Scientist: The target is an IPExxxVDY family protein from Robiginitalea, and the binder is a 75-residue minibinder.
Target sequence: MGATLNIWEDLLQDTTFGLFAIHSQLEDYALAYALNQACSIKLRRLREDLELDRQVNFPLFQYKDEANQREWTLVRNSGISTGAGPAAGLFPDEPSHRRHYLIPEKKEVDYFLKLDGEDGEQKLVARLLSVEKIITAYRLEASELKSKQNLIF
Starting binder sequence: SEEEFYEMLEEDPKLKEQFEEYKREAEELGVPFSLEVFMMAAGGEYPEDVVEEYKDQLTPEEREKLVEVLKKVFN

In silico complex, binder last:
């Protein structure tokens, strides 16, 4: 039975991604630039934002590393509602410009770096921490997040 | 912030060279100068998309020229 579990763990590894939290006060484009330099990658802003509930957009910066079969995606945890129409206010005391979080249970995290493809996780965190304007960075287990479905994109 | 930007320039000769080119090209074409516009393009935003975000602050002529400046500096 142990060998069967190892086979399933290998299959799940093929369908999962690395997830890293980044605490930084940089704007997303400035952080993307810094990451490109530190990691020797070429994050570019995608033309389509990640859209939640058709009213909240999250800009995505992505780099597809064909040589290593790896895909990097940077996304801000906080989004701003694009629906400026009448407040759909069941809660009239809430402002229409409230911040919305991609992962609400991790409001303290400024950015997520999603990495499809594997290895060098210890080295990646060390590389992230080498960036002066990154306050801290660490790996998260996406499977332990309540809102993990928001990271499937 | 503006202070964080200038700190980045002092530590990154390539970015500093691009910034000086941006300043030169923008002045020659008479296009408004913006640190935020420069950094958005440096961070991998497409020039056309950056300019579209600020279209209310630019004339149609300024928009075309700014796209040209950003493409020249970063492409």
Every structure and every effect on binding discussed here is computed; plausible as they are, none has been measured.

Scientist: The first trial is E4S + M39V. Where does that variant land relative to the starting design, which is the current lead?

Colleague: In the lead, E4 on the binder's helix 1 packs against the target's K133, and M39 on helix 3 packs against the target's Y29 and A30. The variant is predicted to land far below it, so the lead stays. The model can't place the new side chains reliably, so there are no new contacts to read. Both replacements are smaller than the originals, which may leave less surface to pack, but the pair can't be separated.

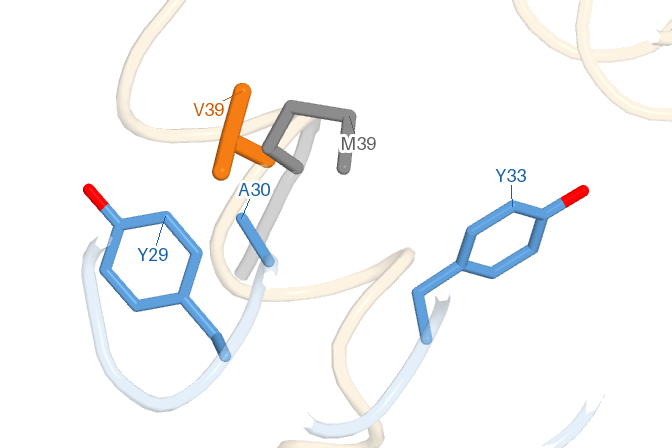
M39V laid onto the earlier design's pose, near the target's Y29, A30 and Y33; the old side chain is gray, the new one orange and the target's residues blue. Only one of the repeated predictions is pictured each time, with dashes for its possible hydrogen bonds; the text counts only contacts that most of the models share.

Scientist: Next is A42K + E45M. Does it improve or worsen binding to the target?

Colleague: A42, on helix 3, only grazes the target's Y33. E45, in the loop after it, does more: it forms a salt bridge with the target's R45 and packs on R45 and F61, though it also sits near D28, another negative charge. The prediction is that binding worsens, and the lead stays. The new pose is too uncertain to give contacts. Methionine can't form E45's salt bridge, which is a likely part of the cost, but A42K may contribute too.

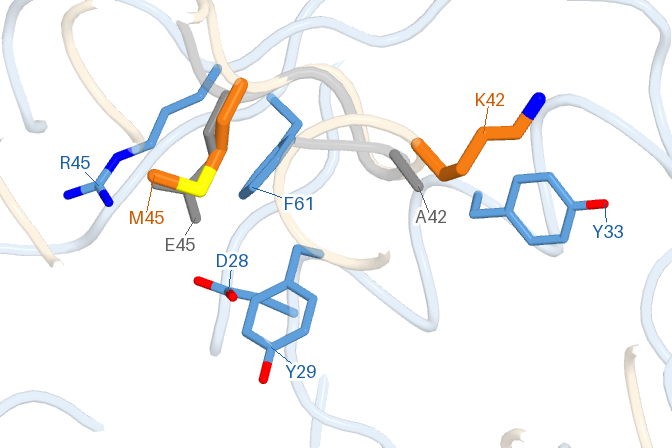
E45M and A42K, with the target's D28, Y29, Y33, R45 and F61.

Scientist: How is the favourability of binding affected by E4Q + A42F?

Colleague: These are the same two spots on helices 1 and 3: E4 against the target's K133, and A42 at the edge of Y33. Favourability is predicted to drop a long way, so the lead is unchanged. Again the model settles on no dependable pose. Glutamine is close to glutamate in size but lacks the charge that suits K133, while phenylalanine is far bulkier than alanine. Either could be responsible.

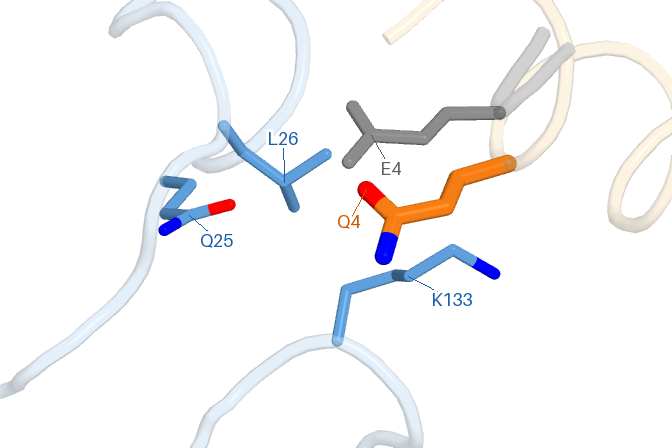
E4Q laid onto the earlier design's pose, with the target's Q25, L26 and K133.

Scientist: Does E11D + L15P affect how the binder binds the target?

Colleague: E11, near the end of helix 1, sits close to the target's E132, a like charge. L15, at helix 2, packs on the target's Y33. The pair does seem to matter: binding is predicted to improve, and this variant becomes the current lead. D11 is still near E132 and P15 still packs on Y33. The binder's D12 loses its H-bond to Y33, while its F74, near the C-terminus, now packs on the target's K42, L43 and R44. That new greasy contact may be what helps, though which replacement brings it about is unclear.

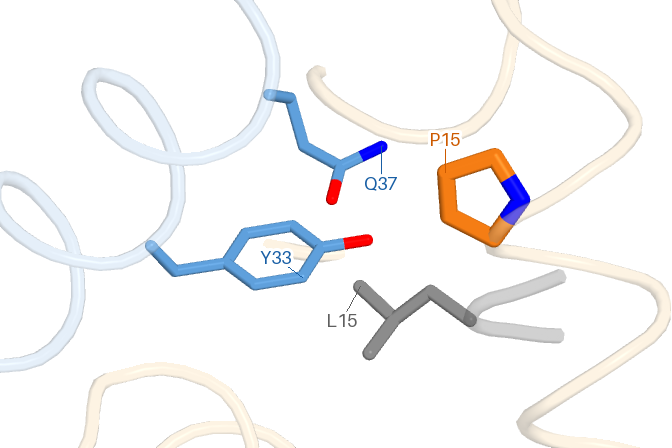
L15P, with the target's Y33 and Q37.

Scientist: How would binding shift if the new lead took on A42L alone?

Colleague: A42 packs lightly on the target's Y33 here. Binding would be expected to weaken greatly, so the lead stays. This time position 42 is tested by itself, so the loss belongs to it. The pose is unreliable, though, and the contacts don't explain the result.

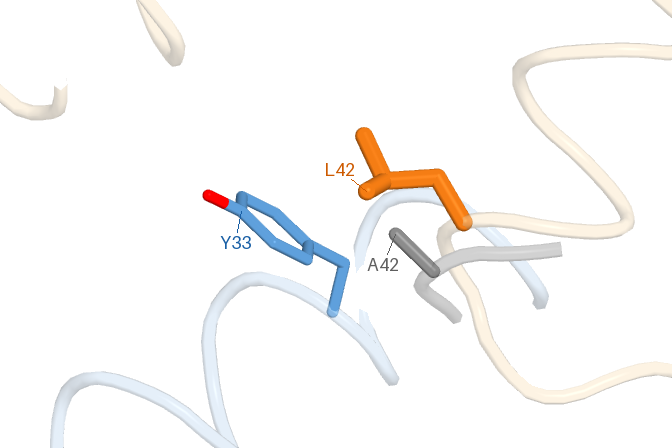
A42L, with the target's Y33.

Scientist: F74P is next. Where does it land relative to the current lead?

Colleague: F74 is the residue near the C-terminus that packs on the target's K42, L43 and R44. The variant is predicted to land below the lead and is not kept. P74 holds no lasting contact with the target. Elsewhere the binder's F5 reaches Y29, and the side chain of N75 H-bonds to the backbone of L43, but these don't appear to make up the difference. The likely reason is the loss of a large aromatic surface.

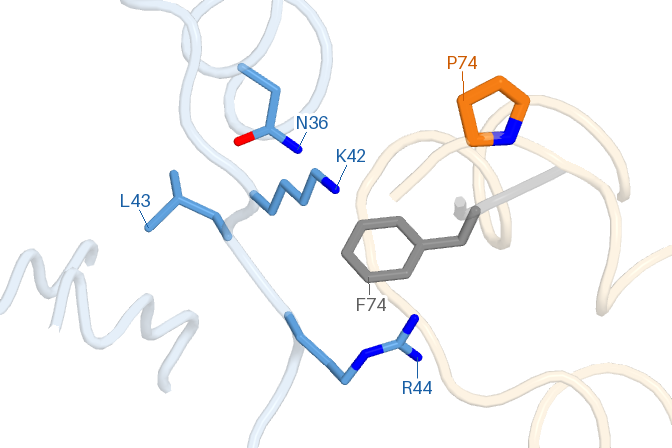
F74P, with the target's N36, K42, L43 and R44.

Scientist: Does Y46W + N75D improve or worsen binding?

Colleague: Y46, in the loop before helix 4, packs on the target's R44 and R47. N75, the last residue, H-bonds to K42 through its backbone. The prediction is an improvement, and the variant becomes the current lead. W46 packs on R44, R45 and R47, and its side chain H-bonds to the backbone of R45. D75 merely grazes K42, whose H-bond now comes from F74's backbone. There are losses too, including the salt bridge between the binder's D49 and the target's R47. Tryptophan's larger aromatic surface against the arginines is a plausible reason, but N75D came with it.

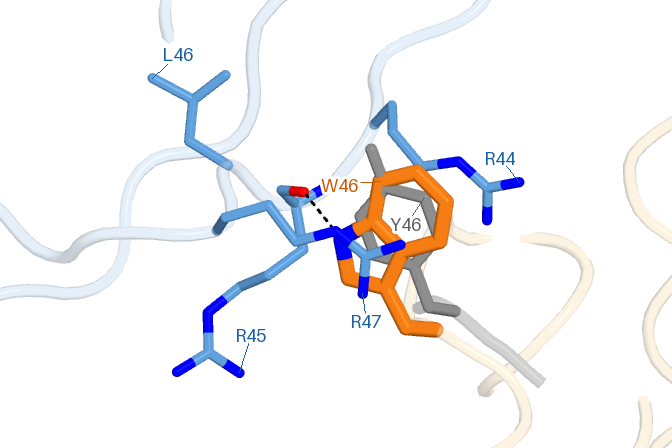
Y46W, with the target's R44, R45, L46 and R47.

Scientist: How does F5L + P15L change the favourability of binding?

Colleague: F5, on helix 1, packs on the target's Y29 and A30, and P15 packs on Y33. P15L restores the starting residue. Favourability is predicted to rise, and the variant is carried forward. L5 has only a light touch on Y29 and A30, while L15 still packs on Y33. D12 regains its H-bond to Y33, and D49 its salt bridge with R47. In exchange, the binder's E36 loses an H-bond to Y29, and F74's backbone loses the one to K42. The recovered polar contacts may outweigh the lost ones, but neither replacement can claim the gain alone.

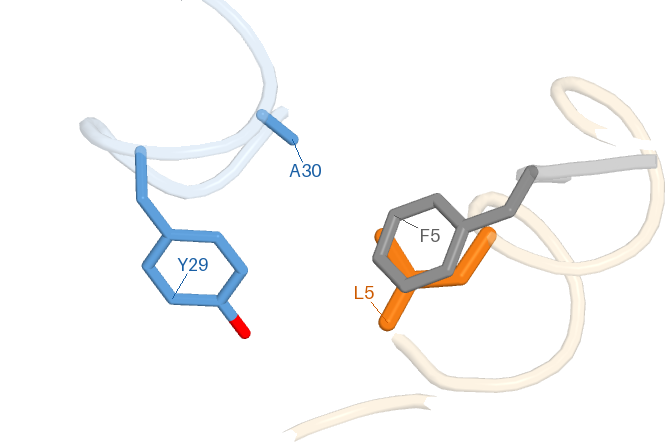
F5L, with the target's Y29 and A30.

Scientist: Does M40L affect how the binder binds?

Colleague: M40, on helix 3, packs on the target's Y29. It seems to matter: binding is predicted to weaken, and the lead stays. L40 still packs on Y29, but the binder's E45 no longer does. Leucine is shorter than methionine, so it may cover the tyrosine less well.

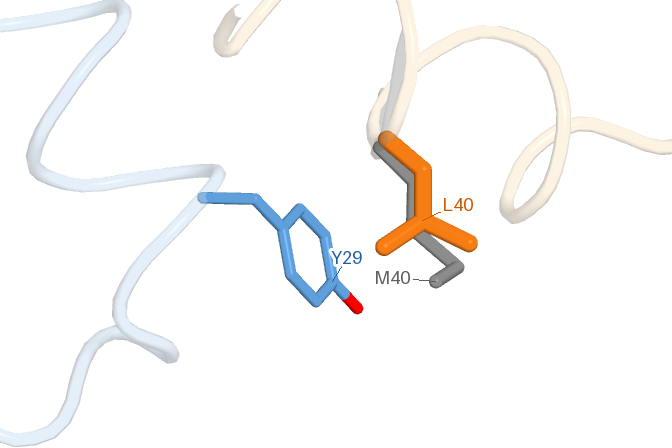
M40L, with the target's Y29.

Scientist: And if the same lead took on M40K instead?

Colleague: The starting point is the same, M40 against the target's Y29. Binding would be expected to strengthen, and K40 goes into the current lead. K40 packs on Y29 as well, even though E45 loses its contact there and M39 loses one with Y33. So the contact list alone doesn't explain the gain. Lysine is long enough to reach the ring, and its positive charge may suit this spot, but that is an inference.

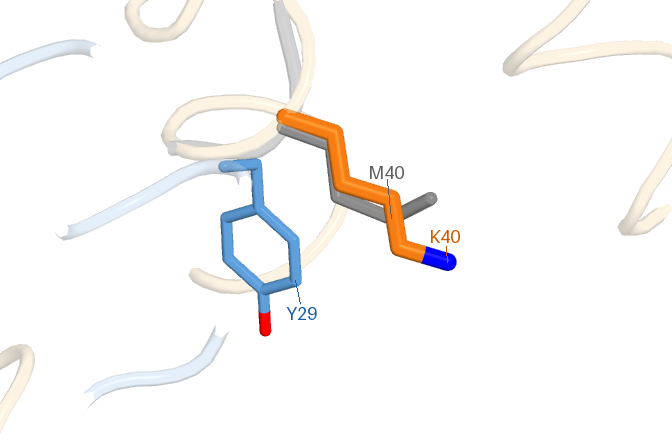
M40K, with the target's Y29.

Scientist: Where does D11E + K40M land? It puts the starting residues back at both positions.

Colleague: D11 sits near the target's E132, and K40 packs on Y29. The variant is predicted to land below the current lead, which stays. Neither contact changes in kind: E11 is still near E132 and M40 still packs on Y29. Losing lysine's charge may be the cause, in keeping with M40K, but this pair doesn't prove it.

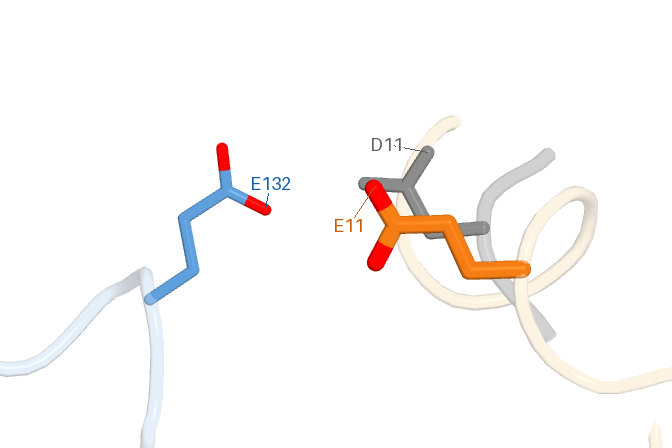
D11E, with the target's E132.

Scientist: Does W46Y improve or worsen binding?

Colleague: W46 packs on the target's R44 and R47, and its side chain H-bonds to the backbone of R45. The prediction is neither; it looks neutral, and the lead keeps W46. Y46 still packs on R44 and R47 but lacks the H-bond. Either aromatic ring seems able to cover these arginines, so tryptophan's earlier advantage remains unproven.

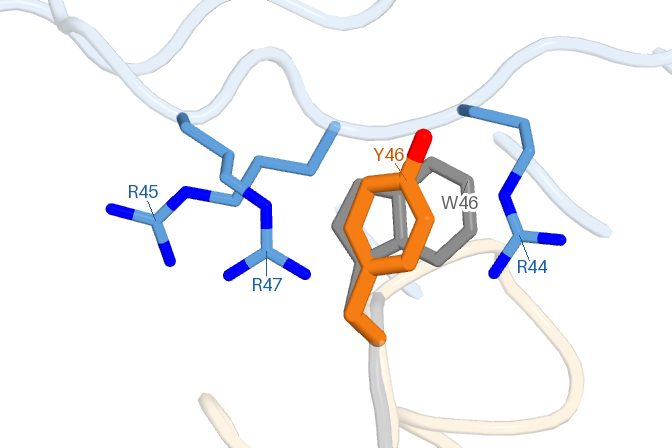
W46Y, with the target's R44, R45 and R47.

Scientist: How does G44E affect the favourability of binding?

Colleague: G44 is in the loop after helix 3, where its backbone H-bonds to the target's R44 and to the backbone of R45. Favourability is predicted to fall sharply, and the lead stays. Yet E44 keeps those H-bonds, adds a salt bridge with R44 and packs on L43 and R44. The contacts don't explain the loss. One possibility is that this loop needs glycine's flexibility.

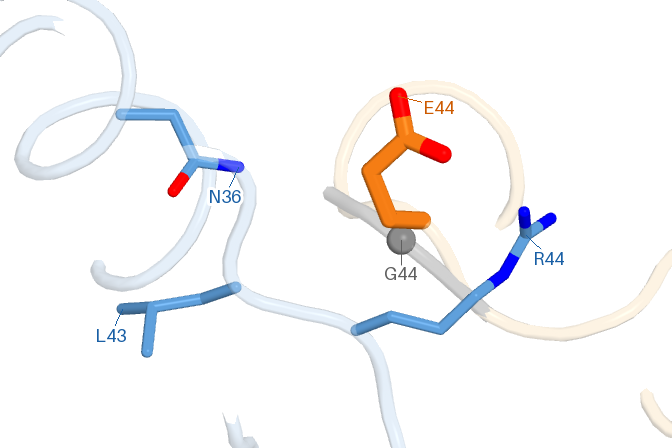
G44E, with the target's N36, L43 and R44.

Scientist: Does E4L affect how the binder binds?

Colleague: In the current lead, E4 only skims the target's Q25 and L26. The replacement does seem to count: binding is predicted to improve, and L4 joins the lead. It packs on Q25, L26 and K133, and the binder's M39 gains contact with Y33. A greasy side chain probably suits L26 better than a charged one.

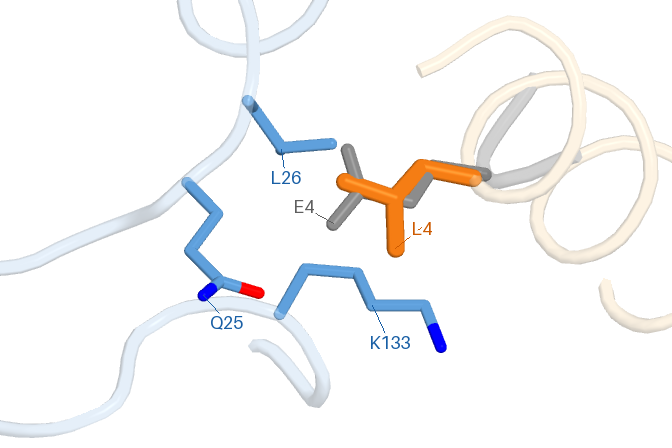
E4L, with the target's Q25, L26 and K133.

Scientist: How would binding shift with D11E on its own?

Colleague: D11 is close to the target's E132, with like charges facing each other. Binding would probably not shift, and the lead keeps D11. E11 is still near E132 but also forms a salt bridge with K133. The attraction and the repulsion may roughly cancel.

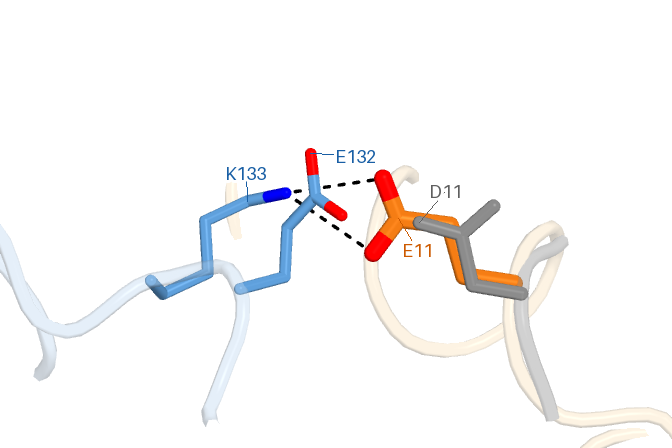
D11E, with the target's E132 and K133.

Scientist: Where does L15E + D49E land relative to the current lead?

Colleague: L15 packs on the target's Y33, and D49, on helix 4, forms a salt bridge with R47. The variant is predicted to land far below the lead, which stays. E15 still packs on Y33, but E49 barely reaches R47 and the salt bridge is gone. L4 also loses Q25, and G44's backbone loses its H-bond to R44. A charge in place of a greasy side chain and the missing salt bridge are both suspects, and the pair can't be split.

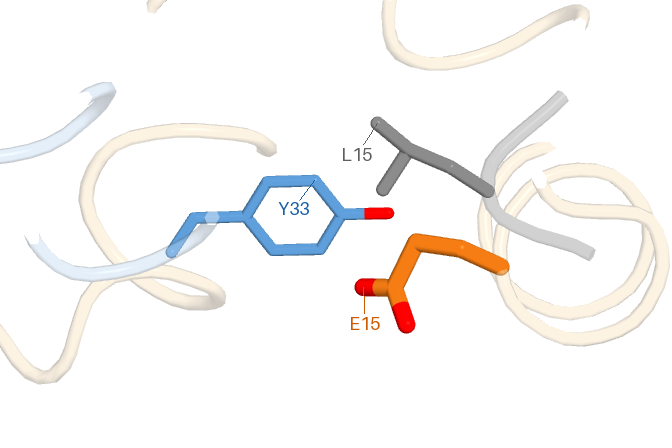
L15E, with the target's Y33.

Scientist: Does G43F improve or worsen binding?

Colleague: G43, at the end of helix 3, lightly touches the target's Y29, A32, Y33, L43 and F61. The prediction is that binding worsens by a large margin, so the lead is unchanged. The model finds no trustworthy pose. With so many target residues close by, there is probably no room for a large ring.

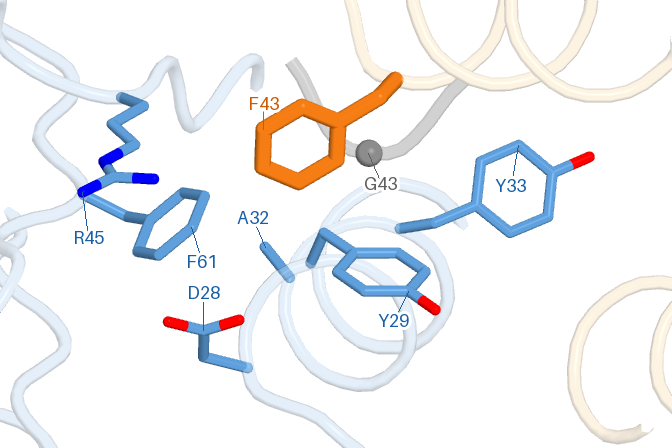
G43F, with the target's D28, Y29, A32, Y33, R45 and F61.

Scientist: How does A42I + P47I affect the favourability of binding?

Colleague: A42 grazes the target's Y33, and P47, at the start of helix 4, grazes R44. Favourability is predicted to be about unchanged, and the lead stays as it is. I42 packs on Y33, but M39 loses its contact there and I47 has no stable contact. Those changes may offset each other. Leucine at 42 was predicted to be very costly in an earlier lead, so bulk alone doesn't account for this position.

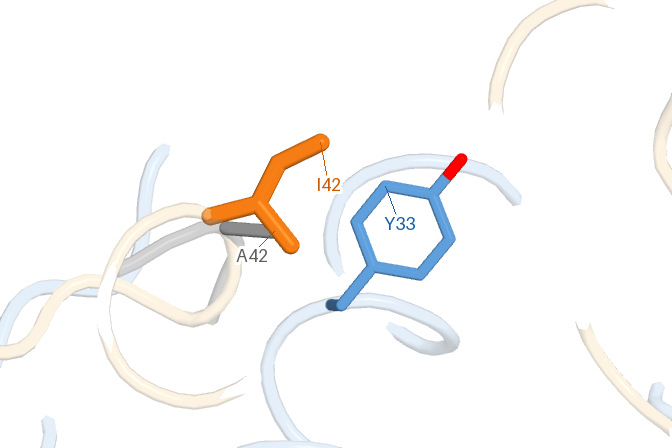
A42I, with the target's Y33.

Scientist: Which design is the best overall, then?

Colleague: The lead that came out of E4L. Compared with the start it carries E4L, F5L, E11D, M40K, Y46W and N75D, and it is predicted to bind far better.
Final binder sequence: SEELLYEMLEDDPKLKEQFEEYKREAEELGVPFSLEVFMKAAGGEWPEDVVEEYKDQLTPEEREKLVEVLKKVFD

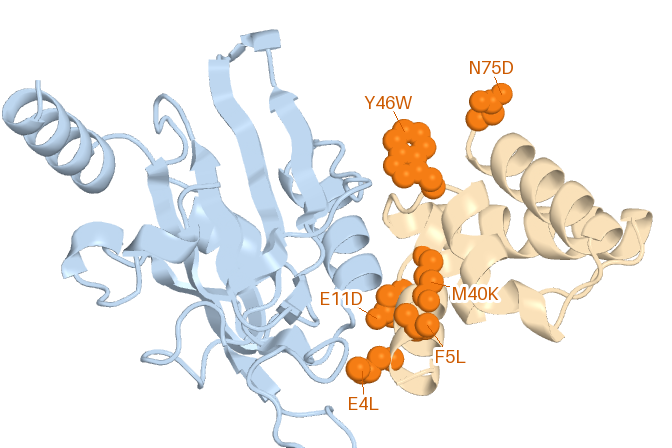
The whole final complex, target in pale blue and binder in pale orange, with the side chains that differ from the start as orange spheres.

Scientist: So what does this target want from a binder?

Colleague: The predictions favor a greasy face on helices 1 to 3 against the target's Y29, Y33 and L26. Position 4 is the clearest case: leucine helps when tested alone, while serine and glutamine appear only in pairs that do far worse. M8, L15 and M39 belong to the same face. L15 is best kept greasy, though the evidence against glutamate there comes from a pair. At 40, a long lysine is favored over methionine or leucine.

The target's R44, R45 and R47 call for a different chemistry. An aromatic side chain at 46 suits them, and tyrosine looks as good as tryptophan. Acids at 45 and 49 supply salt bridges to R45 and R47, and both are worth keeping, though each was replaced only as part of a pair. Near E132 and K133, position 11 accepts aspartate or glutamate equally.

What to avoid is mostly around the turn after helix 3. G43 and G44 should stay glycine: phenylalanine at one and glutamate at the other are both predicted to be very costly. A42 is safest as alanine, since leucine is harmful and isoleucine brings no gain. G44E carries the broader lesson: extra contacts, even a new salt bridge, don't guarantee better predicted binding.